Designing a minibinder against a nucleotidyltransferase

How can a small protein cover a surface where oily and charged side chains lie side by side? This largely helical site on a nucleotidyltransferase from Betaproteobacteria mixes tryptophan, tyrosine, phenylalanine and methionine with arginines and acidic residues. Burying nonpolar groups is generally favorable, but taking water away from a charge is costly unless a partner replaces it.

Target sequence: MDFQPYIRASWEIVMECENRSKVHLDEELEAYLVYMVARNFRNPDFPPDVICLEFTKARTRDDFRQIGDSCLIVDAWDVRRARLTSQDYYEKLGQAAYAYAAMATRPIDSMFQRIAREFACLSKVLAGVKPQLDSARSSVFQ

Starting minibinder, 77 residues: MSFFFDDDLSSDEKLPNLLINIIDDIELVIEIIGHRLIYRKGEDPEEVKKLLKEAFKNNGEGNIEQVDEYFERLKKQ

Predicted complex (target, then binder):
Amino acid sequence: MDFQPYIRASWEIVMECENRSKVHLDEELEAYLVYMVARNFRNPDFPPDVICLEFTKARTRDDFRQIGDSCLIVDAWDVRRARLTSQDYYEKLGQAAYAYAAMATRPIDSMFQRIAREFACLSKVLAGVKPQLDSARSSVFQ
Amino acid sequence: MSFFFDDDLSSDEKLPNLLINIIDDIELVIEIIGHRLIYRKGEDPEEVKKLLKEAFKNNGEGNIEQVDEYFERLKKQ
């Protein structure tokens, strides 16, 4: 029984987009994207205008995670902004942010190392999510 | 005190331990994991409740009331 329809929608959308993009994510990375989609259902993400400035302010694992997430969203959903710099600028910045998140705790967080390593795959799946998320949001919250 | 080790965890234990460790939105994490294990994998809700409580314990969280609340909501549906 599912009393949170946007949680079900988030799982369905991510899994469909993995299939369409022919990217195979392990269960943990898949669930991380579901988390990003589910929180966007509740409150749409608005990445900062200058993400690298947030890097200079970041101090905690969660600060670096949020920077990485912002890079993922820009890289996947804001192609015009992502291409104003080098082709892989936000990929490299996001990988760095997740790597700092991994190193922010003891022992080093192997999950964030993996998120950093798989950034391009995550971005590719997430790129397919946007139109389905927008359509599903209007259905779930009517 | 048990430490989290990737090679020593089943797949059903691995997901909660990893997500709870890295995401600080406790209610959302419980819902995501609960849906995956109960609805998509067909696991017994009582076993999933135990897995979630153990995963929060492994990650040093004292905030397990949300687990009980989630499962009480499931019973009402």
């Amino acid at each position: 029984m599912d009393f949170q329809p946007y949680i079900r929608a988030s799982w369905e959308i991510v899994m469909e987009c993995e299939n369409r993009s022919k990217v195979h994510l392990d269960e943990e990375l898949e669930a991380y994207l579901v988390y990003m989609v589910a929180r966007n259902f509740r409150n749409p993400d608005f990445p900062p205008d200058v993400i690298c400035l947030e890097f200079t302010k970041a101090r905690t694992r969660d600060d670096f995670r949020q920077i990485g997430d912002s890079c993922l969203i820009v890289d996947a959903w804001d192609v015009r902004r992502a291409r104003l710099t080098s082709q892989d600028y936000y990929e490299k910045l996001g990988q760095a942010a997740y790597a700092y998140a991994a190193m922010a705790t003891r022992p080093i967080d192997s999950m964030f190392q993996r998120i950093a390593r798989e950034f391009a795959c995550l971005s590719k799946v997430l790129a397919g999510v946007k139109p389905q998320l927008d359509s599903a949001r209007s259905s779930v919250f009517q | 005190m048990s430490f989290f080790f990737d090679d020593d965890l089943s797949s059903d234990e691995k997901l909660p331990n990893l997500l709870i460790n890295i995401i600080d939105d406790i209610e959302l994490v419980i819902e995501i994991i609960g849906h995956r294990l109960i609805y998509r994998k067909g696991e017994d809700p009582e076993e999933v409740k135990k897995l979630l409580k153990e995963a929060f314990k492994n990650n040093g969280e004292g905030n397990i009331e949300q687990v009980d609340e989630y499962f009480e909501r499931l019973k009402k549906q």

No experiment stands behind these structures or binding outcomes; all are computed predictions. Each mutant is made from, and compared with, the best design so far, called the reference. Initially that is the starting design.

1. Q: L74Y replaces a leucine in binder helix 4 that only grazes target Met1 and Phe3. Does predicted binding go down? A: Yes, it goes down. Tyr74 finds no stable contact with the target, so its ring probably adds bulk without useful burial. Elsewhere, binder Leu15 reaches target Ala31, and the hydrogen bond from binder Asp6 to target Ser110 disappears.

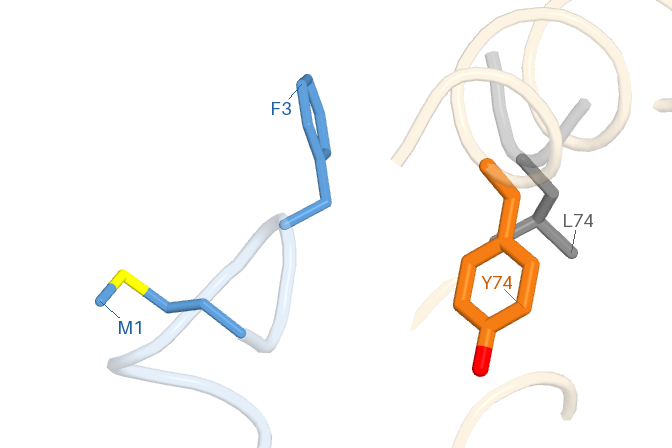
L74Y beside target Met1 and Phe3, with the old side chain gray, the new one orange and target residues blue. Here and below, any dashes link polar atoms that lie close in one sampled model; a bond that most other predictions lack is treated as absent in the text.

2. Q: Binder Asp24, in a loop, forms a salt bridge with target Arg65 but lies near the like-charged target Asp62. Can I order D24F without worrying about losing binding? A: No, predicted binding drops sharply. Phe24 rests against Asp62, and the binder's Asp6 hydrogen bond is lost. Trading a charge pair for an oily ring beside a carboxylate probably costs more than relieving the repulsion gains.

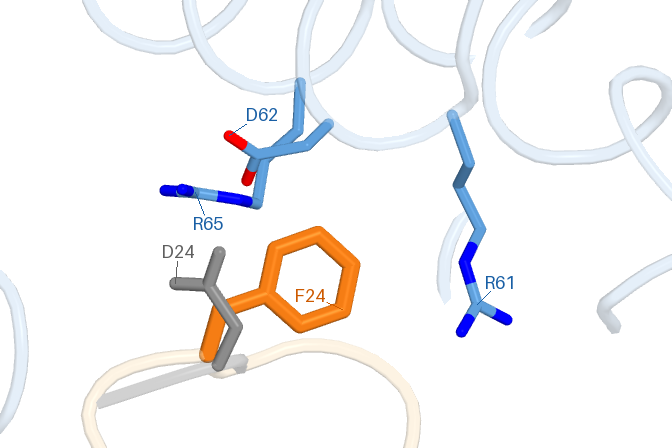
D24F with target Arg61, Asp62 and Arg65.

3. Q: Leu19 in binder helix 1 touches target Ala31. How does L19F compare with the reference in affinity? A: It is predicted to fall short. Phe19 keeps Ala31 and adds target Tyr32 and Met111, while binder Leu15 trades target Glu27 for Ala31, among other shifts. The ring may crowd its neighbors, so touching more residues need not mean fitting better.

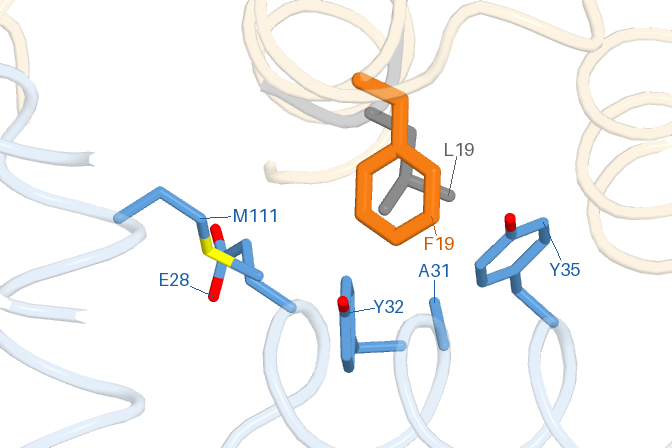
L19F among target Ala31, Tyr32, Tyr35 and Met111.

4. Q: Lys14 in binder helix 1 lies against target Glu28, close to the positive target Arg114. How does K14N affect the binder? A: It probably underperforms the reference by a wide margin. The calculation yields no reliable bound arrangement, so new contacts cannot be read. Asparagine may lack the reach and charge that suit Glu28.

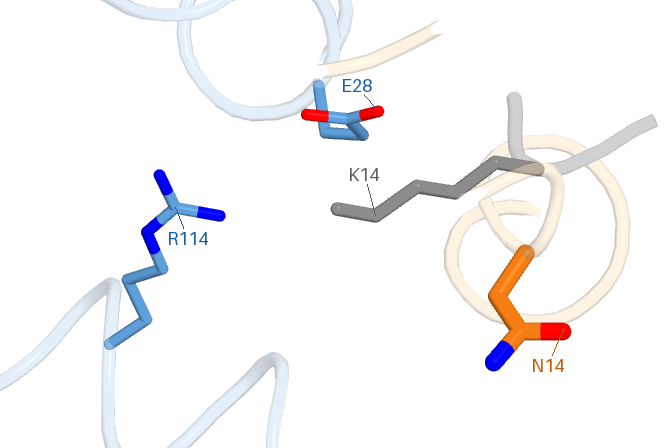
K14N laid onto the reference pose, with target Glu28 and Arg114.

5. Q: Arg73 in binder helix 4 leans on target Phe3. Is it true that R73N leaves binding unaffected? A: Yes, predicted binding is essentially unaffected, and the reference stays. Asn73 still touches Phe3, suggesting that this contact needs no positive charge. The binder's Asp6 hydrogen bond vanishes here too, so its loss alone is unlikely to explain the earlier declines.

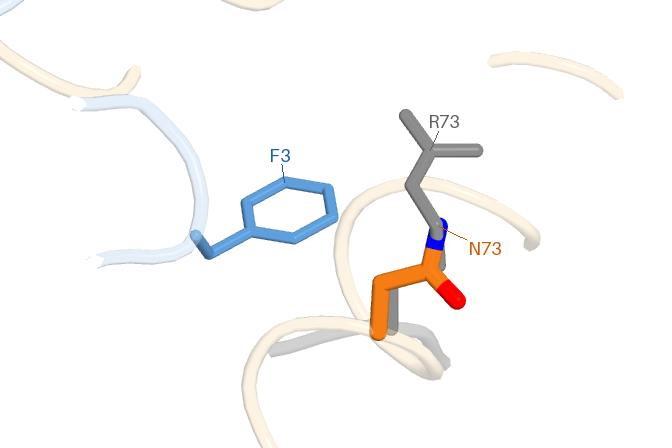
R73N next to target Phe3.

6. Q: K14E reverses the charge of binder Lys14, which touches target Glu28 near target Arg114. Does binding go down? A: Yes, it is predicted to fall. Glu14 escapes the repulsion from Arg114 but loses the packing and puts a negative charge near Glu28. That acid appears to be the more important neighbor, although charge alone cannot explain why asparagine fares worse still.

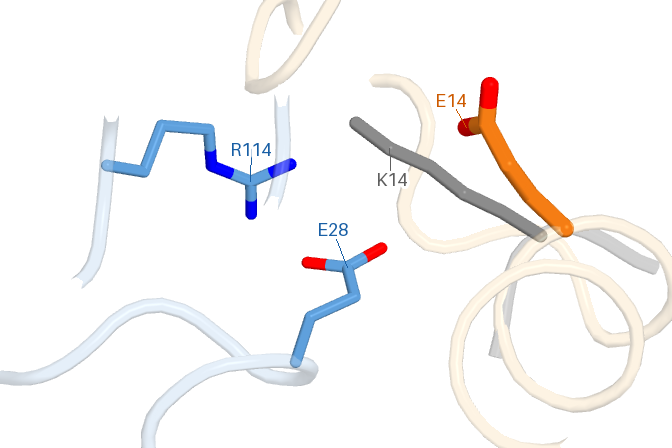
K14E with target Glu28 and Arg114.

7. Q: Leu28 in binder helix 2 nestles against target Tyr35, Ala38 and Arg39. Can I safely order L28A? A: No, expect a large loss of binding. Ala28 touches target Phe3 and Tyr35 but misses Ala38 and Arg39. Binder Glu31 shifts from target Ile7 toward the like-charged target Asp2, and binder Ile32 loses its backbone hydrogen bond to target Trp11. Leucine probably fills a space that keeps the helix seated.

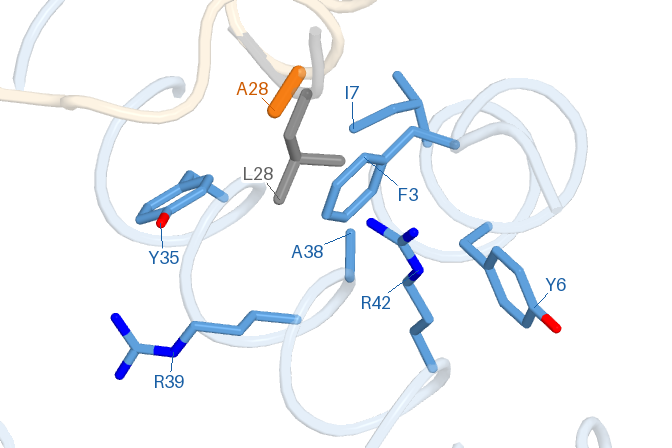
L28A among target Phe3, Tyr35, Ala38 and Arg39.

8. Q: Leu18 in binder helix 1 contacts target Glu28 and Met111. How does the affinity of L18G compare? A: It closely matches the reference in the prediction and is not carried forward. Gly18 only brushes those partners, and binder Leu15 loses target Glu27 and Glu28. However, binder Leu19 gains target Tyr32 and Tyr35, and binder Ile23 gains target Arg65, which may compensate.

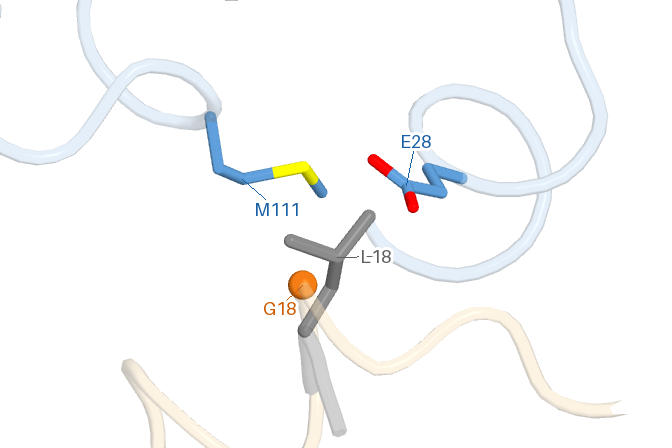
L18G beside target Glu28 and Met111.

9. Q: K14F puts an aromatic ring where binder Lys14 meets target Glu28, near target Arg114. What is the effect? A: It probably underperforms the reference. Phe14 still touches Glu28 and binder Leu15 gains target Ala31, but binder Lys41 loses its salt bridge to target Glu27. Together with the asparagine and glutamate mutants, this suggests that a long, flexible, positive side chain suits position 14.

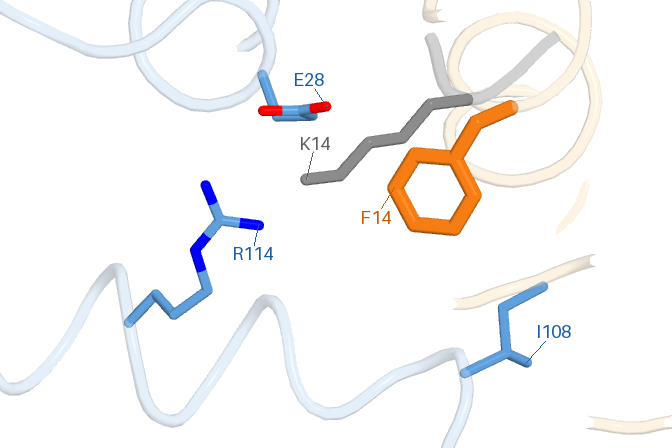
K14F with target Glu28, Ile108 and Arg114.

10. Q: Leu15 in binder helix 1 lies against target Glu27 and Glu28. Does L15M leave binding unaffected? A: No, predicted binding rises, and this mutant becomes the reference. Binder Met15 keeps both partners and adds target Ala31, while binder Arg36 loses its packing against Glu27. The unbranched, flexible methionine probably follows this surface more comfortably. Reaching Ala31 is no guarantee, since leucine also does so in some poorer mutants.

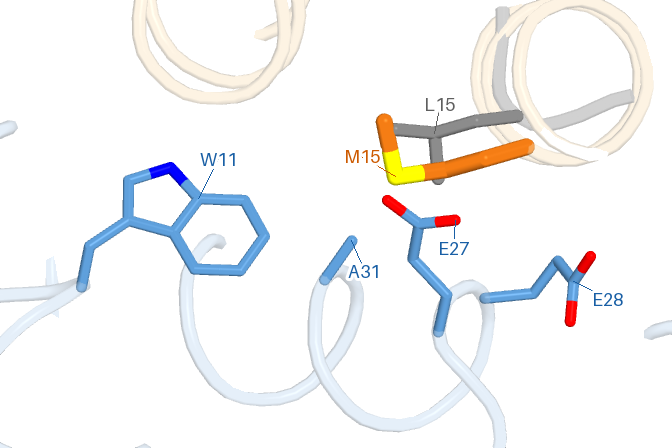
L15M among target Trp11, Glu27, Glu28 and Ala31.

11. Q: Ile32 in binder helix 2 sits against target Trp11, Val34 and Tyr35, and its backbone hydrogen-bonds to Trp11. After I32G, does binding go down? A: Yes, the prediction is far worse, with no trustworthy placement of the binder. Glycine removes the entire nonpolar side chain and tends to loosen helices. Unlike position 18, this one appears to be an anchor.

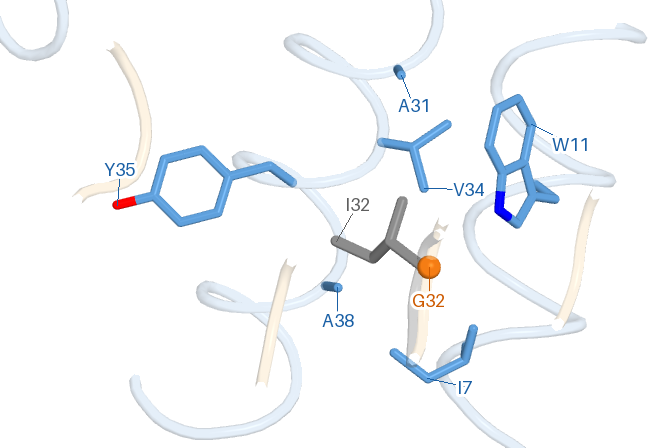
I32G laid onto the reference pose, with target Trp11, Val34 and Tyr35.

12. Q: In the current reference, Arg40 of binder helix 2 touches target Trp11 and Met15 and pairs with target Glu12. Can I order R40Y without losing binding? A: Yes, binding is predicted to improve, making L15M/R40Y the reference. Tyr40 retains only target Met15, but new salt bridges join binder Lys14 to target Glu28 and binder Arg36 to target Glu30. Aromatic rings suit methionine, though the benefit may also come indirectly through those charge pairs.

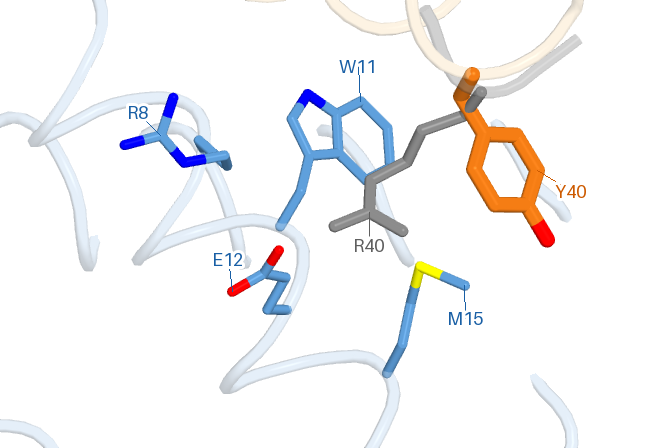
R40Y with target Arg8, Trp11, Glu12 and Met15.

13. Q: His35 in binder helix 2 hydrogen-bonds to target Gln4 and contacts target Ile7, Arg8 and Trp11. How does H35Y compare in affinity? A: Its predicted affinity is close to that of the reference, which stays. The tyrosine loses the hydrogen bond, keeps the other contacts and adds target Phe3, while binder Leu28 gains target Ala38. Extra packing plausibly offsets the lost polar interaction.

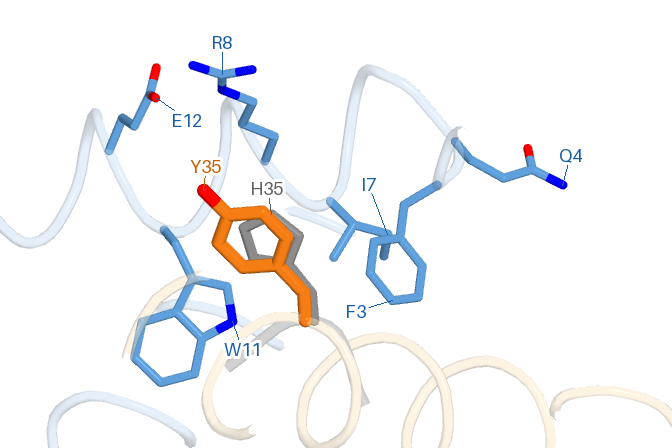
H35Y among target Phe3, Gln4, Ile7, Arg8 and Trp11.

14. Q: Arg36 in binder helix 2 rests on target Trp11 and forms salt bridges with target Glu27 and Glu30. How does R36M affect the binder? A: It probably falls far below the reference, and no dependable complex emerges. Methionine can imitate the nonpolar stem of arginine but not its charged tip, so losing the pairing with these acids is the likely cause.

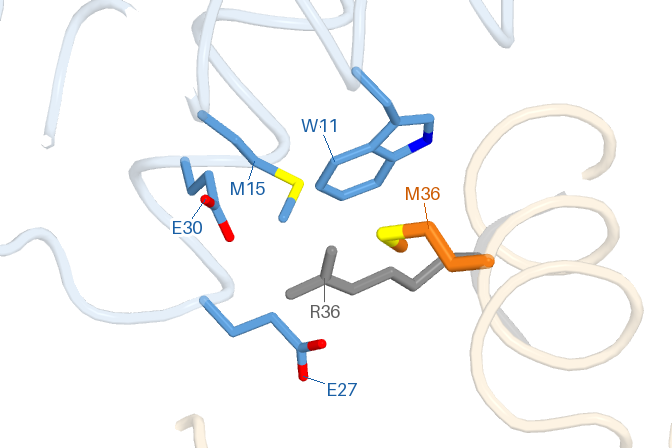
R36M laid onto the reference pose, with target Trp11, Glu27 and Glu30.

15. Q: Binder Leu19 still touches target Ala31 in the L15M/R40Y reference. Is binding unaffected by L19F in this setting? A: No, predicted binding drops again. Phe19 contacts target Glu28, Ala31, Tyr32 and Met111, while binder Lys14 loses its packing and salt bridge with Glu28. Binder Arg36 and Tyr40 gain contacts, yet a decline in both backgrounds suggests that the ring is too bulky here.

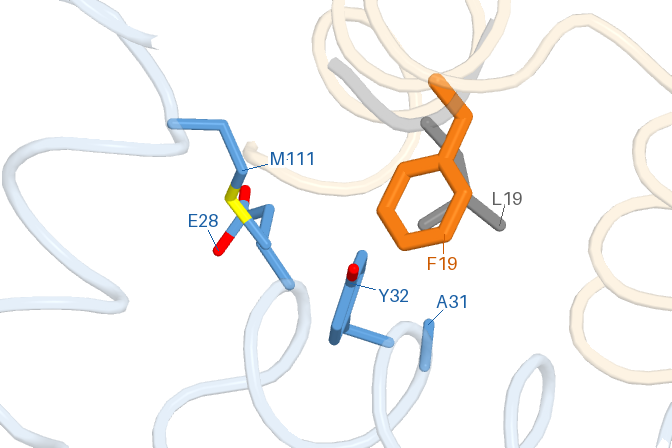
L19F with target Glu28, Ala31, Tyr32 and Met111.

16. Q: L18M changes the binder leucine that meets target Glu28 and Met111. Does binding go down? A: No, it is predicted to stay level, and the reference is kept. Met18 holds the same partners, though binder Lys14 loses its salt bridge to Glu28. With glycine also tolerated, position 18 seems to demand little of its side chain.

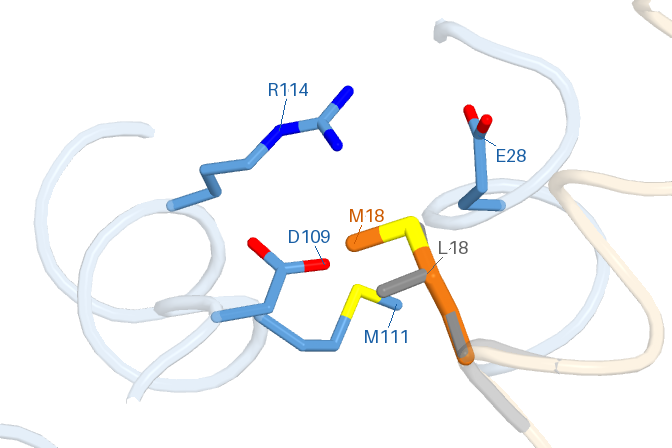
L18M among target Glu28, Asp109, Met111 and Arg114.

17. Q: Binder Asp25, in the loop before helix 2, forms a salt bridge with target Arg42. Can I order D25N without worry? A: No, binding is predicted to drop steeply, and the binder's position becomes uncertain. Asparagine is nearly the same size as aspartate but neutral, which points to the negative charge facing Arg42 as the important feature.

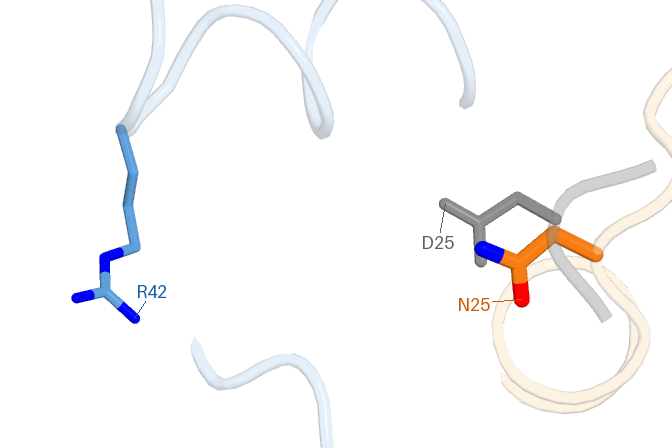
D25N laid onto the reference pose, with target Arg42.

The best design overall is L15M/R40Y. It is predicted to bind better than the starting design, and its interface is modelled with confidence.

Final sequence: MSFFFDDDLSSDEKMPNLLINIIDDIELVIEIIGHRLIYYKGEDPEEVKKLLKEAFKNNGEGNIEQVDEYFERLKKQ

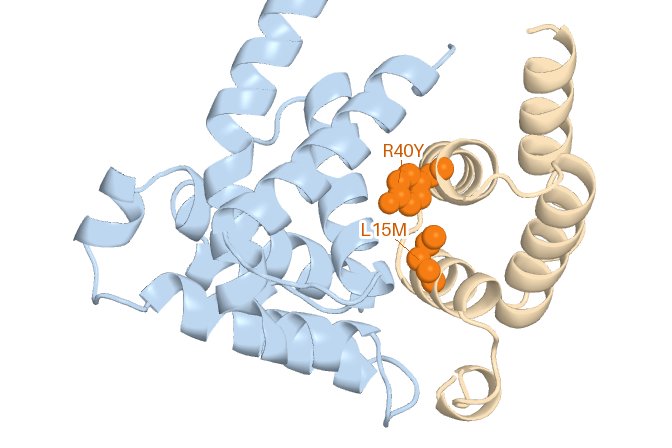
The final complex, with the target pale blue, the binder pale orange and the side chains changed by L15M/R40Y as orange spheres.

The predictions favor a nonpolar center flanked by matched charges. In binder helix 2, Leu28 and Ile32 supply aliphatic bulk against target Tyr35, with Ile32 also meeting target Trp11 and Val34. Around them, the favored charges are binder Arg36 facing target Glu27 and Glu30, binder Asp25 facing target Arg42, and binder Lys14 beside target Glu28. Binder Asp24 is strongly preferred to phenylalanine, although its salt bridge to target Arg65 is absent from the final model, leaving the reason uncertain.

The predicted gains come from a flexible methionine at binder position 15, along target Glu27, Glu28 and Ala31, and a tyrosine at binder position 40, against target Met15. Binder positions 18, 35 and 73 tolerate the substitutions tried. On the binder, the predictions argue against stripping down Leu28 or Ile32, removing the charges at 14, 24, 25 or 36, and putting phenylalanine at 19 or tyrosine at 74.